Fitting a nanobody to a class IV adenylate cyclase

The site on this bacterial class IV adenylate cyclase mixes charged side chains with nonpolar ones, largely along helices and a loop. A binder must cover the greasy parts without stranding a charge away from water.

Target: MSQNIEIKAYYPDLNAGQQKAKSLQSRLLGKDHQVDTYFNVPEGRLKLRESSLSGSMLIPYLRGDQTAAKDSNYILLPVSDVKTTKKLLEKMLGTRLVVEKERTIFLWQNVRIHLDRVKQLGNFLEFEAVVDEQHPAQVCREQVAFLLKHFEISETNLIAESYADLLEKQSGQTQ

Starting nanobody: EVQLVESGGGVVQPGGSLRLSCVASRIIDRLVVMAWYRQTPGNQRDWLATIYSDGSTKYADSVKGRFTVSRDNAKNTVYLQMNSLRPEDTALYYCRDLLTLYWGQGTLVTVSS

Modelled complex:
């Protein structure tokens, strides 16, 4: 089973984050403009991701996901006609919210380092350590802990919520 | 699924000491970076201390010099030694695994005058 060890934090100074990533000799993979449109569904979550680096994908998440819900093994359904798909889904289901961000992606060993500027929410940092044969889960945990220290992340800035959750909280649309 | 179990809370007089323990479930083979927090009624949980797998530590100013976090890797356990306790230290104390962001259930510390 594929597994990621992930953590997210508020990180106001993205320039400092870039310098920290460069000091690790991590490789810049690119900048990705992402627009995630979430649709109203009776169960789980359904989003359409428009990505400037990787194209468009429909990403369903079902409620009742097991303890591996933090794994990045969600179903990714490529979408070739994104404009038509988006328009139909908006008409059929309605739009719940939109998360728009600029993501700068570095790779350090098996760990993706995301420096995110998220519209309406501000700046964030995320680590995604991919578990593989050379990096078992315990190694990935040690890698992420090292990165927390290296990037000088404050414990008070650690976030369990998704960007979608934070946007709903900010707008007062949560119960 | 991760379960963190805190213990060692209780009632103590001002100036007294308590040692809290936090034990991780079998799902976590080895604790890597752990933190202690506390919560008083009506307030958010306040960060107190962090300990990394290499033994390095960080403390909030409010507890520096009075509280010491330590770990026993063989027992997969993190401790919070609390000395010179004050009535304002009365709170529900939680440990947290900073990689999964899961909380323990909490252990109550009451410092009664």
């Amino acid at each position: 089973m594929s597994q990621n060890i992930e953590i997210k934090a508020y990180y106001p100074d993205l320039n400092a984050g870039q310098q920290k990533a460069k000091s690790l000799q991590s490789r810049l993979l690119g900048k990705d403009h992402q627009v995630d449109t979430y649709f109203n569904v009776p169960e789980g979550r359904l989003k359409l991701r428009e990505s400037s680096l990787s194209g468009s994908m429909l990403i369903p998440y079902l409620r009742g996901d097991q303890t591996a819900a933090k794994d990045s093994n969600y179903i990714l359904l490529p979408v070739s006609d994104v404009k038509t798909t988006k328009k139909l889904l908006e008409k059929m289901l309605g739009t719940r919210l939109v998360v728009e961000k600029e993501r700068t992606i570095f790779l350090w060993q098996n760990v993706r380092i995301h420096l995110d500027r998220v519209k309406q929410l501000g700046n964030f940092l995320e680590f995604e350590a991919v578990v593989d044969e050379q990096h078992p889960a315990q190694v990935c945990r040690e890698q992420v802990a090292f990165l927390l220290k290296h990037f000088e992340i404050s414990e008070t800035n650690l976030i369990a919520e998704s960007y979608a959750d934070l946007l709903e909280k900010q707008s007062g649309q949560t119960q | 699924e991760v379960q963190l179990v805190e213990s060692g809370g209780g009632v103590v007089q001002p100036g007294g000491s308590l040692r809290l323990s936090c034990v991780a479930s079998r799902i976590i083979d080895r604790l890597v970076v752990m933190a202690w927090y506390r919560q008083t009624p009506g307030n958010q949980r306040d960060w107190l201390a962090t300990i990394y797998s290499d033994g390095s530590t960080k403390y909030a100013d409010s507890v520096k010099g009075r509280f010491t976090v330590s770990r026993d890797n063989a027992k997969n356990t993190v401790y919070l030694q609390m000395n010179s306790l004050r009535p304002e230290d009365t709170a529900l104390y939680y440990c947290r695994d900073l990689l999964t962001l899961y909380w323990g259930q909490g252990t109550l510390v009451t410092v009664s005058s």

All structures and binding outcomes here are computed predictions, not measurements. Residues are numbered sequentially along each chain, not by an antibody scheme. Every change is to the nanobody, and each mutant is compared with the parent sequence, the best design so far.

1. Problem: CDR1's R30 forms a salt bridge with target E142 and a backbone hydrogen bond to Q138; CDR2's T50 packs against and hydrogen-bonds to target E155. Is R30→K + T50→P predicted to improve binding? Solution: No, it is a step backward, with no reliable pose. Lysine keeps the charge, but proline lacks threonine's hydroxyl and may distort the strand. Either change could be responsible.

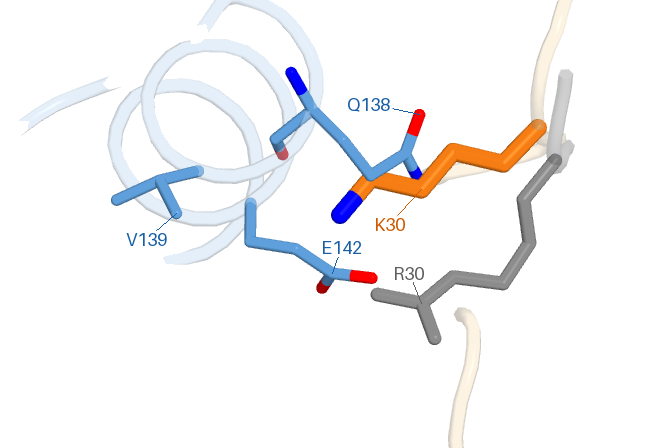
R30→K laid onto the parent's pose near Q138, V139 and E142, with the old side chain gray, the new one orange and target residues blue. These views use one predicted model apiece and draw its polar contacts as dashes; the discussion ignores those that don't recur across predictions.

2. Problem: CDR1's V33 rests on target A145, and CDR2's S56 hydrogen-bonds to target K149. Might V33→Y + S56→E be expected to bind more poorly? Solution: Yes, and its placement is uncertain. Tyrosine may crowd the helix, or glutamate may be too long to replace serine despite its complementary charge.

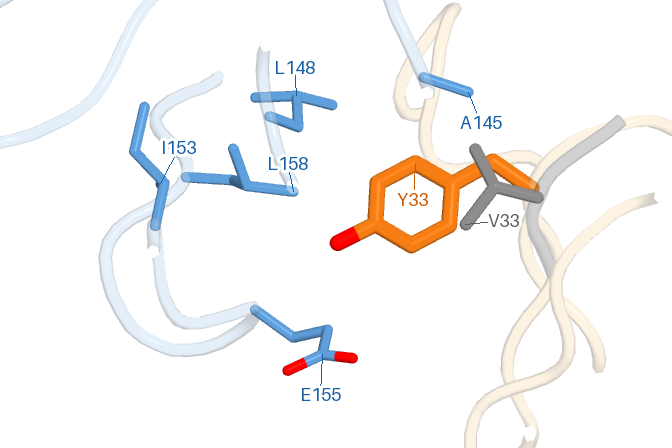
V33→Y with target A145, L148 and E155.

3. Problem: In CDR3, L98 contacts target E155 and L158, and L99 contacts target R141 and V144. How does L98→I + L99→I affect the predicted favourability of binding? Solution: It goes up, and this mutant becomes the parent. I98 keeps L158 but leaves E155, while I99 adds A145 to its partners. Branching nearer the backbone may fit this surface better, though neither change can be credited alone.

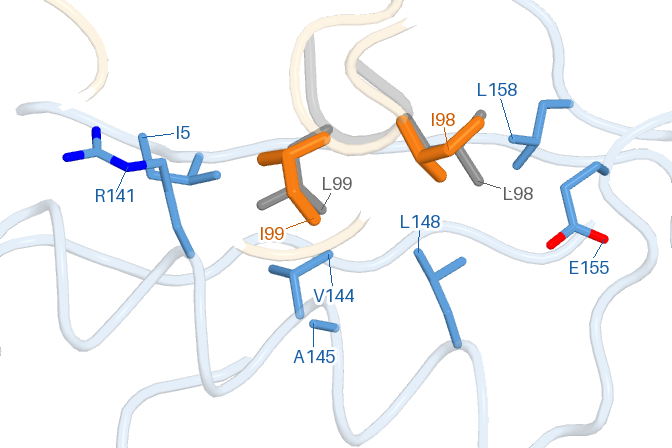
L98→I + L99→I with target R141, V144, A145, E155 and L158.

4. Problem: CDR3's I99 lies against target R141, V144 and A145, while Y102 only grazes target K70. Is I99→Y + Y102→F a predicted improvement? Solution: No, it is a large step backward, without a dependable pose. Crowding by tyrosine at 99 is plausible, but the lost hydroxyl at 102 could also matter.

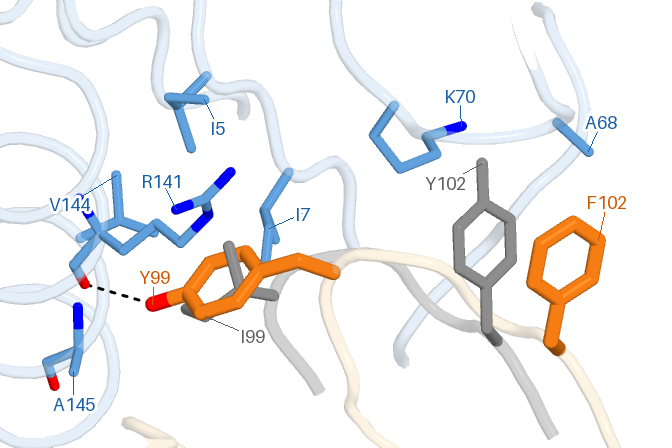
I99→Y + Y102→F with target K70, R141, V144 and A145.

5. Problem: CDR2's Y52 leans on target K149. Might Y52→W be expected to weaken binding? Solution: No, it should bind better, and the change is kept. W52 still meets K149, and its broader ring probably covers more of the lysine's hydrocarbon stem.

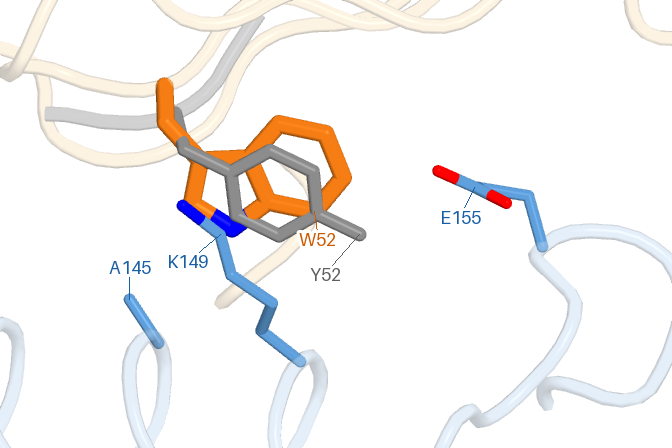
Y52→W with target A145, K149 and E155.

6. Problem: CDR3's I98 touches target L158, and L101 touches target L158 and A160. What does I98→P + L101→V do to the computed favourability of binding? Solution: It falls sharply, and no convincing pose emerges. Both replacements are smaller and may leave L158 poorly covered; proline could also reshape the loop.

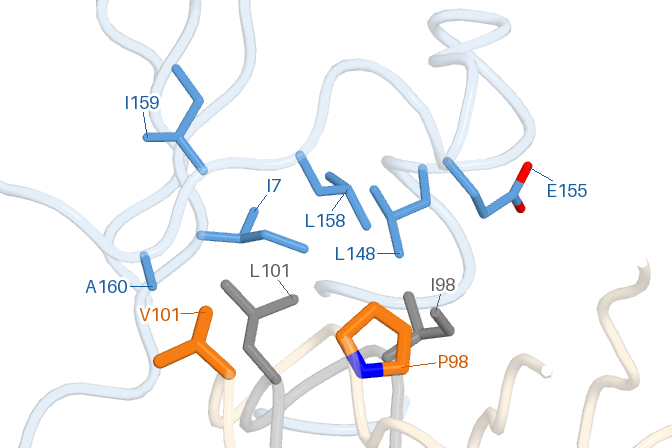
I98→P + L101→V with target L158, I159 and A160.

7. Problem: The nanobody's I98 sits against target L158. Does I98→K improve on the parent's predicted binding? Solution: No, it is far worse, and the model cannot place it confidently. Although target E155 is nearby, burying a charge against leucine probably costs more than any attraction repays.

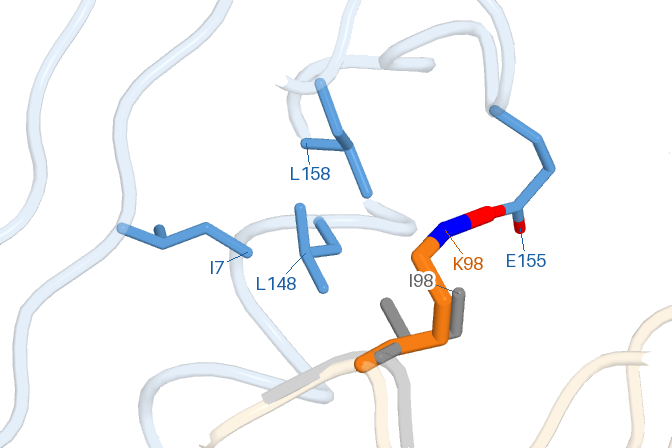
I98→K with target L148, E155 and L158.

8. Problem: CDR1's D29 contacts target Q138, and CDR2's S56 hydrogen-bonds to target K149. Might D29→N + S56→E be expected to bind less well? Solution: Yes, much less well, with no trustworthy pose. S56→E also appears in mutant 2, which casts suspicion on it, but it is never tested alone.

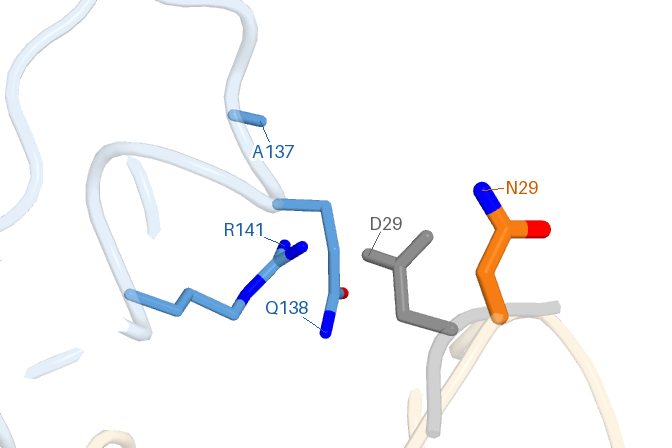
D29→N with target A137, Q138 and R141.

9. Problem: CDR3's D97 has no lasting contact with the target. How does D97→Q affect the predicted favourability of binding? Solution: It goes down. Q97 finds no steady partner either, although framework Y37 gains a hydrogen bond to the backbone of target E155. The contacts do not explain the loss; aspartate may help shape CDR3.

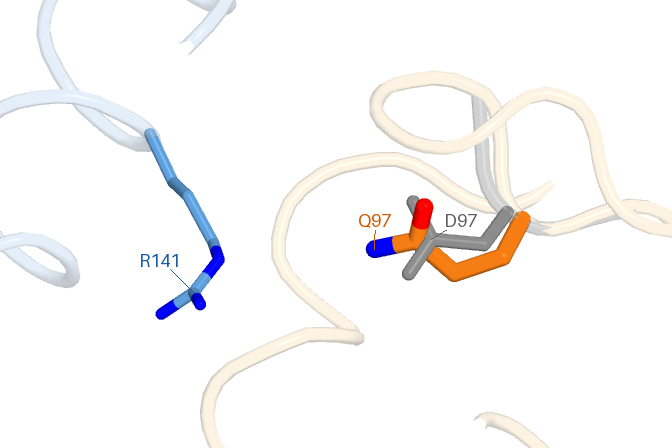
D97→Q with target R141.

10. Problem: The nanobody's S56 hydrogen-bonds to target K149, and L101 rests on target L158 and A160. Is S56→R + L101→F a predicted improvement? Solution: No, it is a major setback, leaving the pose unresolved. Arginine may repel K149, phenylalanine may overfill the space by the target's loop, or both.

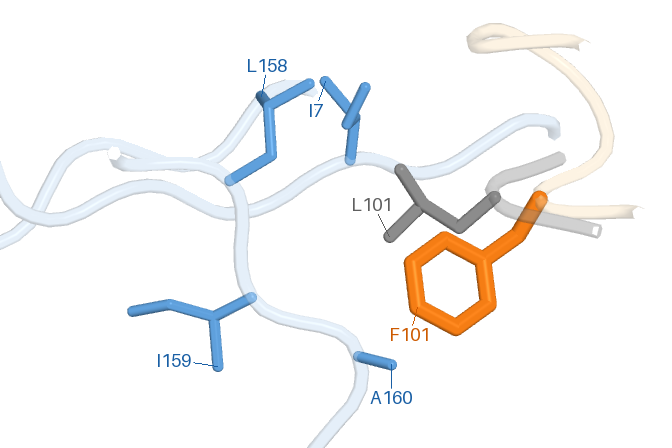
L101→F laid onto the parent's pose near target L158, I159 and A160.

11. Problem: The nanobody's D29 lies against target Q138. Might D29→Y be expected to bind more poorly? Solution: No, binding should be similar, and the parent stays. Y29 contacts target R141 instead, V32 gains target A145, and K58 hydrogen-bonds to the backbone of target I153. The gains may merely offset what aspartate provides.

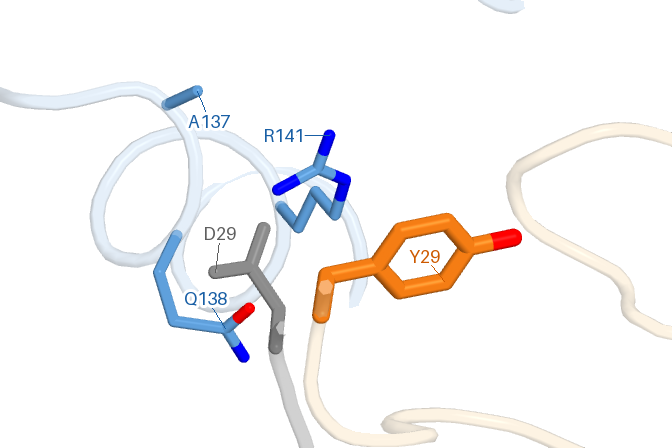
D29→Y with target A137, Q138 and R141.

12. Problem: CDR1's V32 packs against target R141 and E142, and CDR2's W52 against target K149. How does the computed favourability of binding respond to V32→Q + W52→F? Solution: It drops steeply, and no firm pose is found. Glutamine is longer and more polar than valine, and phenylalanine offers less surface than tryptophan; either could loosen the fit along the helix.

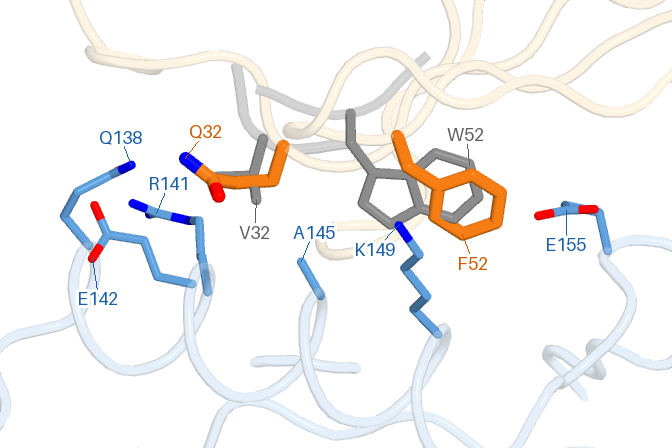
V32→Q + W52→F with target R141, E142, A145 and K149.

13. Problem: The nanobody's D97 holds no steady target contact. Is D97→F predicted to improve on the parent? Solution: No, it is a step backward. F97 just brushes target R141, and V32 picks up target A145. Since glutamine also loses here, aspartate's charge or short length may support the loop.

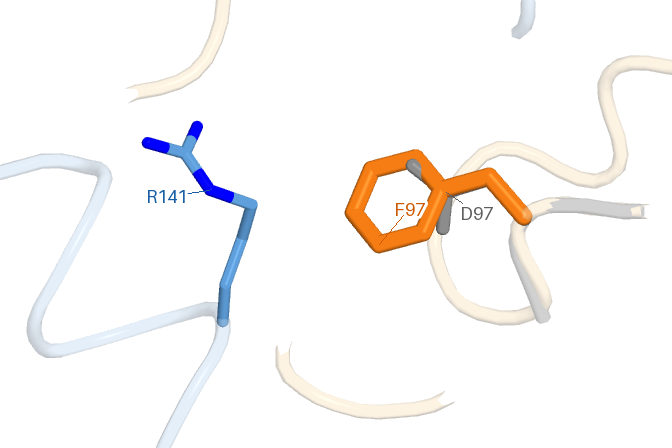
D97→F with target R141.

14. Problem: The nanobody's I99 covers target R141, V144 and A145. Might I99→V be expected to weaken binding? Solution: Yes, poorer binding is expected. V99 keeps R141 and V144 but loses A145, which V32 now touches. Valine branches as isoleucine does, so the missing carbon probably supplies useful reach.

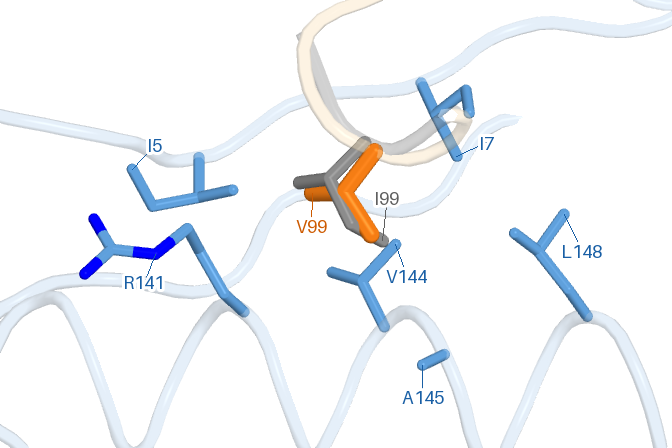
I99→V with target R141, V144 and A145.

15. Problem: CDR1's I28 makes no persistent target contact. How does I28→P affect the predicted favourability of binding? Solution: It goes up, and the change is kept. P28 packs against target R141, while Y37 and K58 hydrogen-bond to the backbones of target E155 and I153, respectively. Those bonds also arise separately in mutants 9 and 11 without a net gain, so proline's own packing or stiffening of CDR1 may matter more.

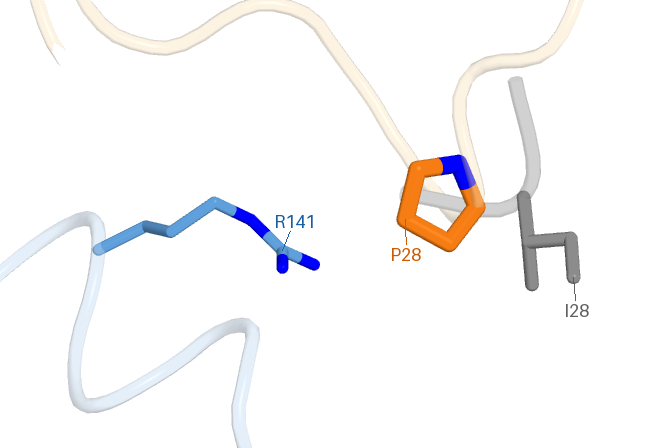
I28→P with target R141.

The best design carries I28→P + Y52→W + L98→I + L99→I. It is predicted to bind far better than the start, with moderate confidence in the modelled interface.

Final nanobody: EVQLVESGGGVVQPGGSLRLSCVASRIPDRLVVMAWYRQTPGNQRDWLATIWSDGSTKYADSVKGRFTVSRDNAKNTVYLQMNSLRPEDTALYYCRDIITLYWGQGTLVTVSS

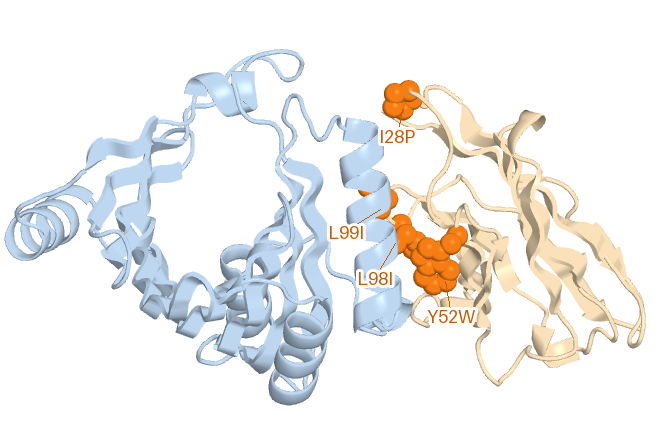
The final complex, with the target pale blue, the nanobody pale orange and the side chains that differ from the start as orange spheres.

What does this target want? The predictions favor medium-sized aliphatic side chains in CDR3: I98 and L101 against target L158, and I99 across target R141, V144 and A145. They also favor proline at 28 against target R141, and tryptophan at 52, which in the final model covers target A145 and K149 and hydrogen-bonds to the A145 backbone. The nanobody's V32 and V33 add compact packing along that helix.

Around this packing, the model retains salt bridges from the nanobody's R30, D54 and K58 to target E142, K149 and E155, respectively. The hydroxyls of T50 and S56 bond to target E155 and K149, though none of these polar positions is tested alone. Position 29 accepts aspartate or tyrosine.

The predictions argue against lysine at 98, shortening I99, and replacing D97 with glutamine or phenylalanine, even though D97 has no steady target partner. Charged residues at 56, proline at 50 or 98, and aromatic rings at 33, 99 or 101 appear only in losing pairs, so they call for caution without being individually to blame.